Scientist: The target is a SPOR domain-containing protein from Rhodobacterales, possibly just one domain of it, and the binder is an antibody Fv.

Target: PQTSSLDRPYIQIGIFSVEANANRTAQMMRDADLSPIVHEQSSSGRTFWRVVIGPAQTSAERNRMRETVRGLGFTDAYFVTN

Starting binder: VH: DVQLQESGPSLVKPSQTLSLTCSVTGDSIIYNGASWIRKFPGNRLEYMGYVDDDGDTDYNPSLKSRISITRDTSKNQYYLDLNSVTTEDTATYYCANPLFTYWGQGTLVTVSA VL: DIVLTQSPATLSVTPGNSVSLSCRASQSIGSYLHWYQQKSHESPRLLIKYASTRESGIPSRFRGRGRGTRFRLSINSVETEDFGMYFCQQDSDDVETFGGGTKLEIK

Predicted starting complex, target first:
């Protein structure tokens, strides 16, 4: 697996309460040649799915990935550590 | 619908730890991250750090040795601790979402002997 | 850190006139420049994201433009509610930074 010198090498696309919506979103990312990861998480008795892309190796790469994601309509995407 | 409200002491003595709370209403913090930003006298703004929805943190390198950002998902709150404060830490402190699209009201903290 | 330099520091204008505020970055930040308004005793309010996209609810008299290192915020036909501080902010890298601000005040 690649490692990154960036502090926040992933971009969070969204958090979903329905797994099918997270998987559909991940497929949109793959179709755009991005590397999605779907994290299943539980907190306070609730299960949800967090979709991220990455890791990016450089700030320039991360910004290009963010541009692609914004073009797909995910304008609330932001940088995360994992 | 999401609202953020900072709270904590308005006066802190030098060398002590500044501790602030950000209370969140309108959504659960398990779905969100948060940033802390401060505004100095003279209107300079400084990003301090970030905690994600997973509890992982990233801090401004200028503060990394003395800052801690935490959260309590059962209380729906974020916390800021800033150690070893000096008068130069006097500022209005804000919590905000990661994209800075919504901010709390801010709380003024004065560091004075 | 990427330094954002705003100019002028203070801008005096009569309501009805138009103004342009400048923000310059110490290195290229693409379009990752955002504009905020902060009125007295209020928290910052996002006006423009990604250099040119108005946030929902922001009047069309506010317009942003720029790319790379040079950015401008224009306010066409300034209204009395527009007076206050304006900040630019970048999130191109891991350490977000803000400009020093431009105070828009009544002439």
């Amino acid at each position: 697996p690649q490692t990154s010198s960036l502090d926040r090498p992933y971009i969070q696309i969204g958090i979903f309460s329905v797994e099918a919506n997270a998987n559909r979103t991940a497929q949109m990312m793959r179709d755009a040649d991005l590397s999605p990861i779907v994290h299943e998480q539980s907190s306070s008795g609730r299960t949800f799915w967090r979709v991220v892309i990455g890791p990016a190796q450089t700030s320039a790469e991360r910004n290009r990935m963010r541009e692609t994601v914004r073009g797909l309509g995910f304008t609330d995407a932001y940088f995360v550590t994992n | 619908d999401v609202q953020l409200q900072e709270s904590g002491p308005s006066l802190v003595k030098p060398s002590q730890t500044l501790s602030l709370t950000c209370s969140v209403t309108g959504d659960s913090i398990i779905y969100n991250g948060a940033s802390w930003i401060r505004k100095f006298p003279g209107n300079r703004l400084e990003y301090m750090g970030y905690v994600d929805d997973d509890g992982d943190t990233d801090y401004n390198p200028s503060l990394k040795s003395r800052i801690s950002i935490t959260r309590d998902t059962s209380k729906n709150q974020y916390y800021l601790d800033l150690n070893s404060v000096t008068t130069e830490d006097t500022a209005t402190y804000y919590c905000a979402n990661p994209l800075f699209t919504y901010w709390g009201q801010g709380t003024l903290v004065t560091v004075s002997a | 850190d990427i330094v954002l330099t705003q100019s002028p520091a203070t801008l005096s204008v009569t309501p009805g006139n138009s103004v342009s505020l400048s923000c310059r970055a110490s290195q290229s930040i693409g379009s990752y420049l955002h504009w905020y308004q902060q009125k007295s005793h209020e928290s910052p309010r996002l006006l423009i994201k990604y250099a040119s996209t108005r946030e929902s609810g922001i009047p069309s008299r506010f317009r942003g433009r720029g790319r790379g290192t040079r950015f401008r915020l224009s306010i066409n036909s300034v209204e009395t509610e527009d007076f206050g501080m304006y900040f630019c902010q970048q999130d191109s890298d891991d350490v977000e930074t803000f400009g020093g601000g431009t105070k828009l005040e009544i002439k």

What is the site like?

Colleague: It spans strands, loops and a helical stretch, mixing arginines such as R8, R50 and R66 with hydrophobic I15, F48 and Y78. Numbering is sequential along each chain. No binder here has been made or tested, so structures and binding effects alike are predictions.

Scientist: Each step is compared with the parent, the best design so far. Suppose I say light D93S would impair recognition of the target. True?

Colleague: True, predicted recognition is badly impaired. This CDR-L3 aspartate only grazes the target's R8, S59, R62 and F79, yet the serine variant has no reliable docked position. Its charge may matter near those arginines, but such faint contacts don't explain the loss.

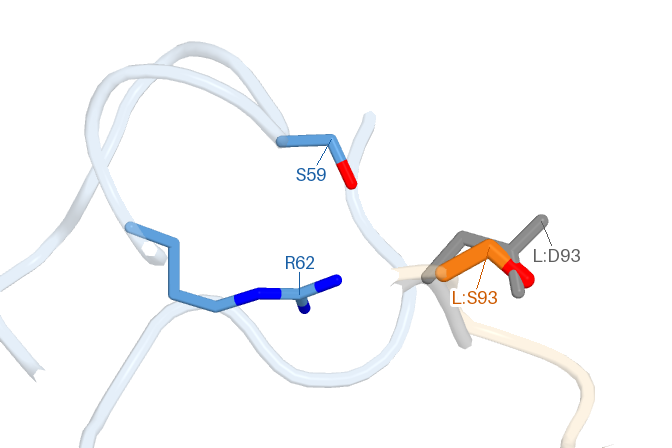
Light D93S near target S59 and R62, overlaid on the parent's pose, with the old side chain gray, the new one orange and target residues blue. Each close-up shows one of several predicted models, with close polar atoms joined by dashes; the text follows the consensus of the predictions, so the two can differ.

Scientist: Does heavy D54L make this a better binder?

Colleague: Yes, the prediction is better. In CDR-H2, the aspartate hardly reaches the target's Q41, R50 and N82, whereas leucine rests against R50. Arginine has a hydrocarbon stem, which probably suits leucine. This becomes the parent.

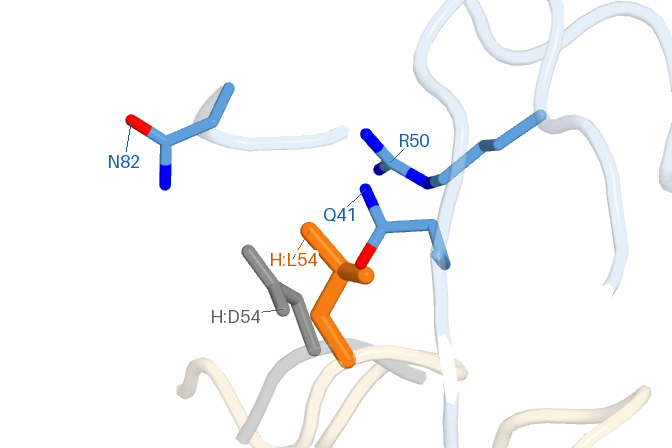
Heavy D54L with target Q41, R50 and N82.

Scientist: Does heavy Y31E make it a weaker binder?

Colleague: Yes, it is predicted to be weaker. The CDR-H1 tyrosine lies against target I15 and hydrogen-bonds to R46. Glutamate keeps only the I15 contact, and a charge is probably a poor neighbor for that nonpolar side chain. The parent stays.

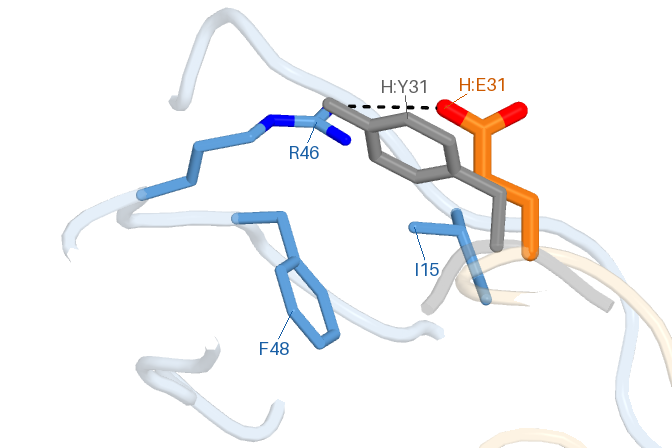
Heavy Y31E with target I15, R46 and F48.

Scientist: Light Y32E would impair recognition. True?

Colleague: Not true; predicted recognition improves. The CDR-L1 tyrosine touches the target's N63, R66 and E67, hydrogen-bonding to E67 and the N63 backbone. Glutamate gives up those bonds but still touches N63 and forms a salt bridge with R66, apparently a good trade. Heavy D53 also gains a hydrogen bond to target Y78. The parent now carries heavy D54L and light Y32E.

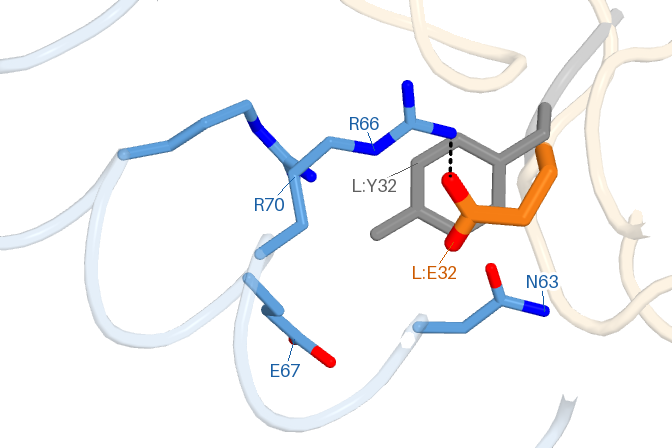
Light Y32E with target N63, R66, E67 and R70.

Scientist: Does heavy P98V/light D93S make a better binder?

Colleague: No, a worse one in the prediction. Valine in CDR-H3 meets target Y78 as proline does, and the serine skims S59 and R62 like the aspartate. Heavy D53 loses its packing against target R50, but this step can't separate the substitutions.

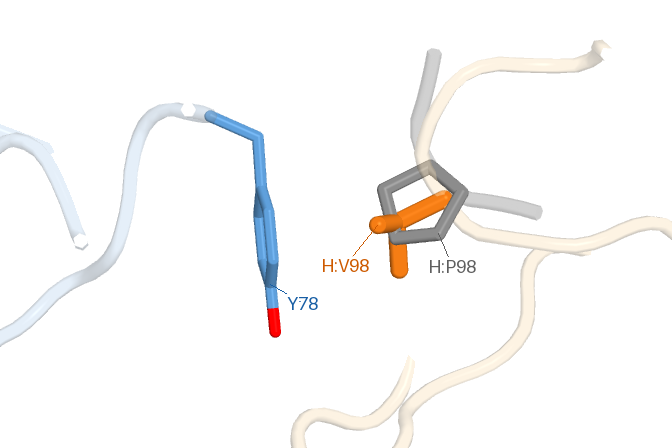
Heavy P98V with target Y78.

Scientist: Does heavy P98V alone weaken binding?

Colleague: Yes, modelled binding is weaker. Contact with target Y78 survives, but heavy D53 loses its salt bridge to R50 and framework heavy Y47 its hydrogen bond to R8. Proline's rigidity may hold the loop in a shape that helps the wider interface fit.

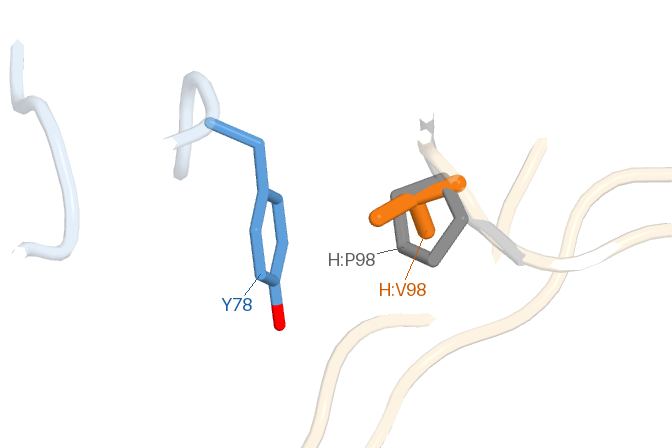
Heavy P98V beside target Y78.

Scientist: Heavy D58Y/P98V would impair recognition. True?

Colleague: True, as computed. In CDR-H2, D58 forms a salt bridge with target R8 but sits near the like charge of D7. Tyrosine lies against both, removing attraction and repulsion together. Valine still meets Y78, though heavy L99 loses contact with it. The result resembles P98V alone, and the parent stays.

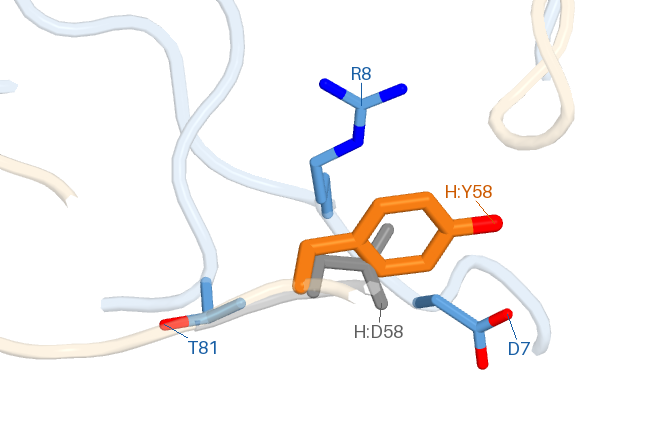
Heavy D58Y with target D7, R8 and T81.

Scientist: Does heavy Y31E make a better binder on the current parent?

Colleague: No, it is predicted to be far worse. Both side chains touch target I15, but heavy Y47's bond to R8 and heavy D53's packing against R50 disappear. The local contacts don't explain the size of the drop, though charge again seems unwelcome here.

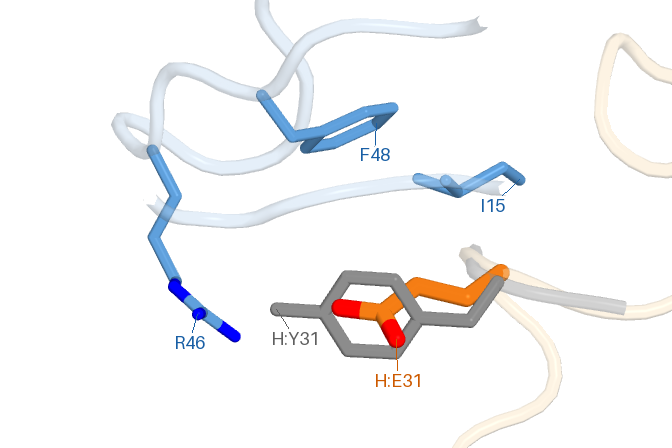
Heavy Y31E beside target I15, R46 and F48.

Scientist: Does heavy D58Y alone make a weaker binder?

Colleague: No, predicted binding is about the same. The ring lies against target D7 and R8, and light D94 picks up a salt bridge to R8 as heavy position 58 loses one. Gains and losses seem to cancel, so it isn't kept.

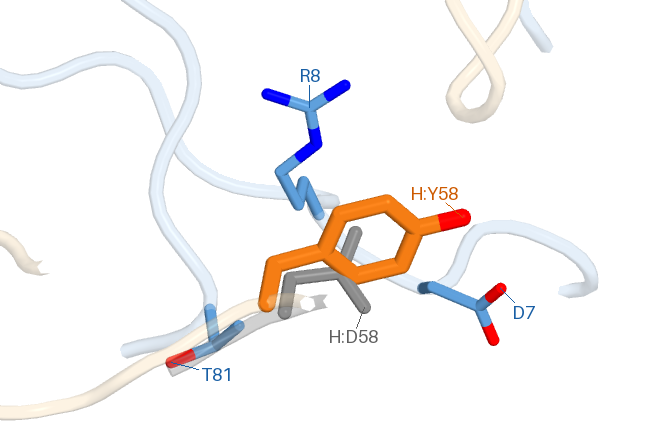
Heavy D58Y beside target D7, R8 and T81.

Scientist: Heavy Y50D would impair recognition. True?

Colleague: True, and the predicted loss is large. This CDR-H2 tyrosine leans on target R8 and hydrogen-bonds to the F79 backbone. Aspartate offers a salt bridge to R8 instead, but heavy D53 loses packing against I15 and R50 and its bond to Y78. With heavy D58 also at R8, the pocket may be too acidic.

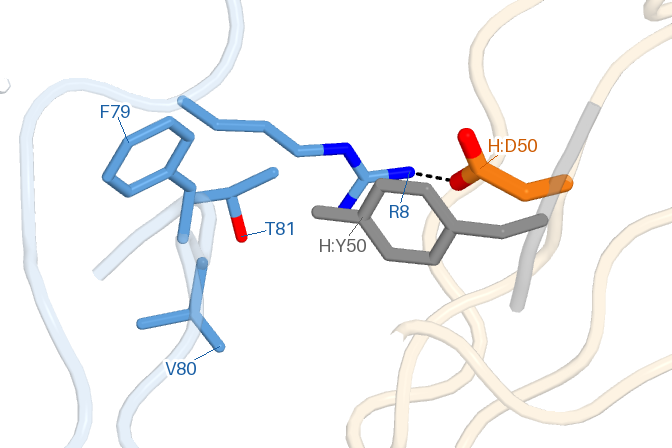
Heavy Y50D with target R8, F79, V80 and T81.

Scientist: Does heavy D53L/D58Y make a better binder?

Colleague: No, its modelled binding is worse. In CDR-H2, D53 touches target I15, forms a salt bridge with R50 and hydrogen-bonds to Y78. Leucine merely rests against R50, while Y58 again covers D7 and R8. Since D58Y alone is about neutral, the lost aspartate is the likelier cause.

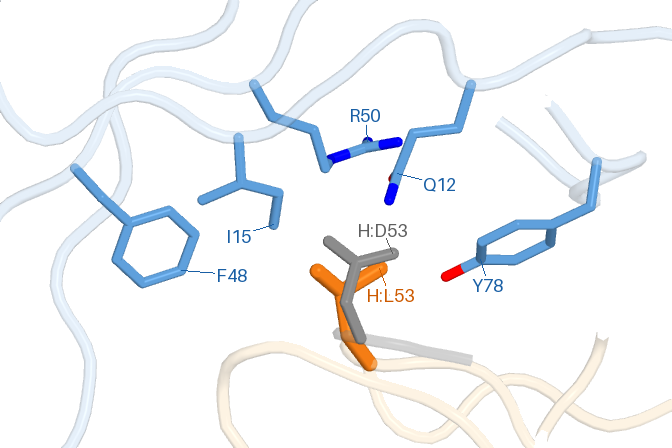
Heavy D53L with target Q12, I15, F48, R50 and Y78.

Scientist: Does heavy Y50D/light G30S weaken binding?

Colleague: Yes, greatly, by the prediction. Heavy D50 again swaps the bond to target F79 for a salt bridge with R8, and heavy D53 loses its bond to Y78. In CDR-L1, glycine has no lasting contact and serine only brushes N63, with no sign of rescuing Y50D.

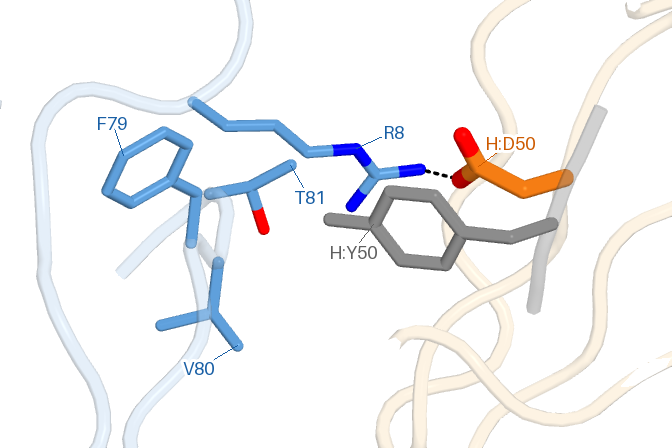
Heavy Y50D beside target R8, F79, V80 and T81.

Scientist: Heavy Y50D/D58Y would impair recognition. True?

Colleague: Not true; recognition is predicted to improve. D50 takes over the salt bridge to target R8, Y58 lies against D7 and R8, and heavy D53 keeps its contacts. Light D94 also gains a bridge to R8, heavy D52 reaches V80, and heavy Y31 meets F48.

Alone, one substitution is very harmful in the predictions and the other neutral, so the benefit belongs to the pair. Exchanging acid and ring probably keeps R8 paired without crowding in another negative charge, and relieves the repulsion from D7. Both join the parent.

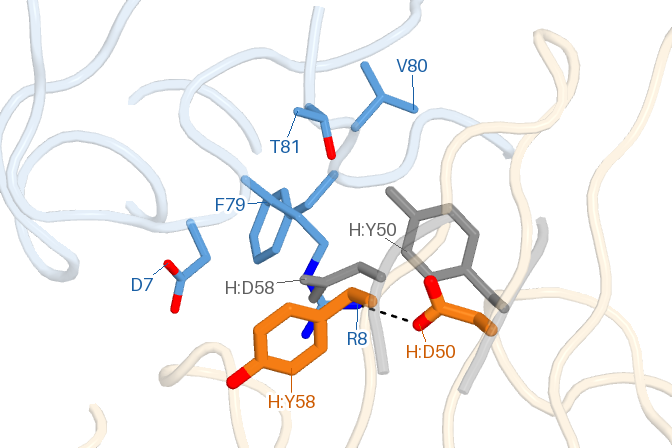
Heavy Y50D and D58Y with target D7, R8, F79, V80 and T81.

Scientist: Does heavy L54E/P98N make a better binder?

Colleague: No, a much worse one as modelled. Glutamate keeps leucine's contact with target R50, adds a salt bridge to it and touches Q41, while asparagine still meets Y78. However, heavy D52 loses contact with Y78 and V80, and heavy D53 its packing against R50. Extra acid or lost rigidity could be responsible; neither substitution is isolated.

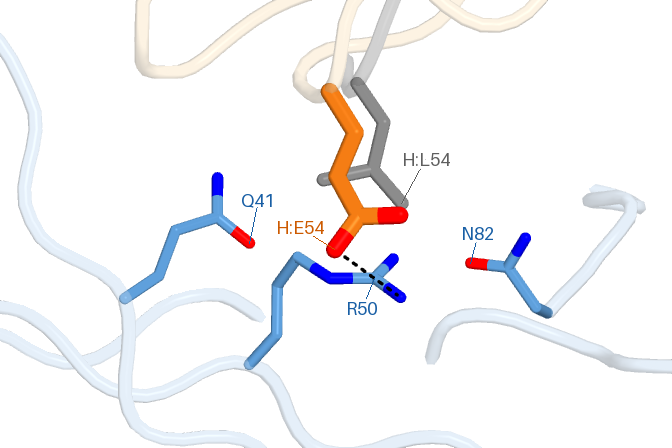
Heavy L54E with target Q41, R50 and N82.

Scientist: Does heavy Y31K make a weaker binder?

Colleague: Yes, weaker binding is expected. Tyrosine sits against target I15 and F48, whereas lysine finds no stable contact, and heavy D53 loses its salt bridge to R50. With either charge faring poorly, this patch seems to prefer an uncharged ring.

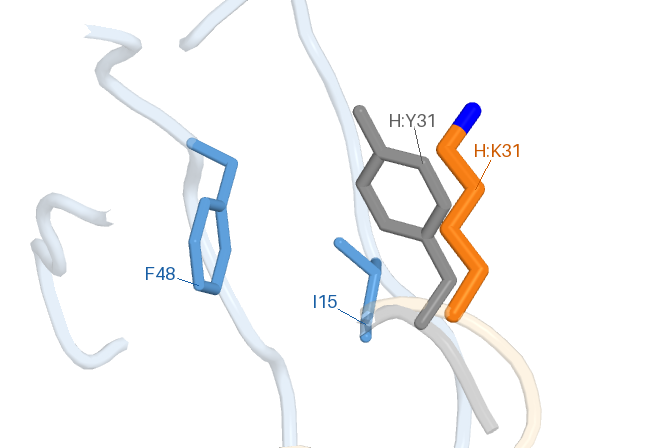
Heavy Y31K with target I15 and F48.

Scientist: Heavy L99K would impair recognition. True?

Colleague: True, severely so in the prediction. The CDR-H3 leucine contacts target D76 and Y78. Lysine retains only D76, without forming a salt bridge, and heavy I30 and Y31 lose contact with F48. Hydrophobic cover for Y78 probably matters more than a nearby opposite charge. The parent stays.

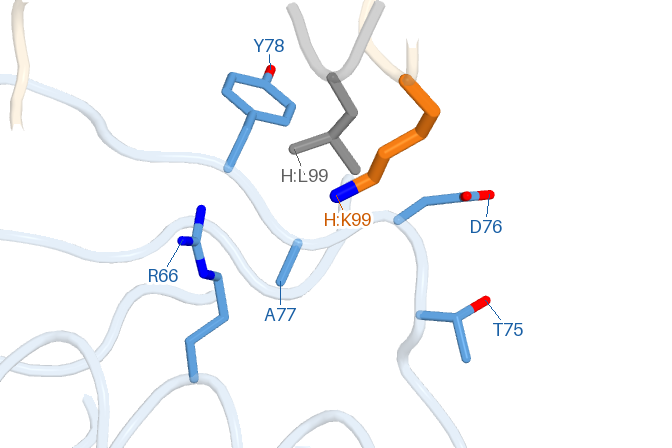
Heavy L99K with target R66, T75, D76, A77 and Y78.

Scientist: Which design is best overall?

Colleague: The one with heavy Y50D/D54L/D58Y and light Y32E. It is predicted to bind far better than the start, with a confidently modelled interface.

Its sequence: VH: DVQLQESGPSLVKPSQTLSLTCSVTGDSIIYNGASWIRKFPGNRLEYMGDVDDLGDTYYNPSLKSRISITRDTSKNQYYLDLNSVTTEDTATYYCANPLFTYWGQGTLVTVSA VL: DIVLTQSPATLSVTPGNSVSLSCRASQSIGSELHWYQQKSHESPRLLIKYASTRESGIPSRFRGRGRGTRFRLSINSVETEDFGMYFCQQDSDDVETFGGGTKLEIK

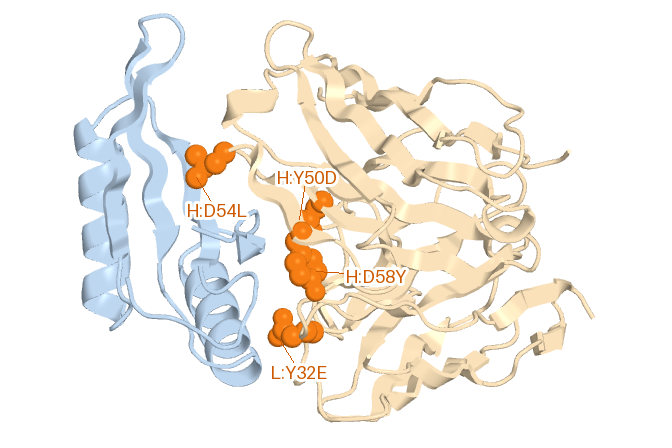
The final complex, with the target pale blue, the binder pale orange and side chains that differ from the start as orange spheres.

Scientist: So what does this target want from a binder?

Colleague: The predictions favor well-placed acids for its arginines: heavy D50 with light D94 and E96 at R8, heavy D53 at R50, and light E32 and D91 at R66. Heavy D50 is favored only with tyrosine at heavy 58, beside the target's acidic D7.

They also favor hydrophobic or aromatic side chains between those anchors: heavy Y31 against I15 and F48, heavy L54 against R50, and heavy P98 and L99 against Y78.

They disfavor charge at heavy 31, lysine at heavy 99, valine at heavy 98, aspartates at both heavy 50 and 58, and probably the loss of heavy D53 or light D93. A new salt bridge isn't enough in these models when the surrounding contacts suffer.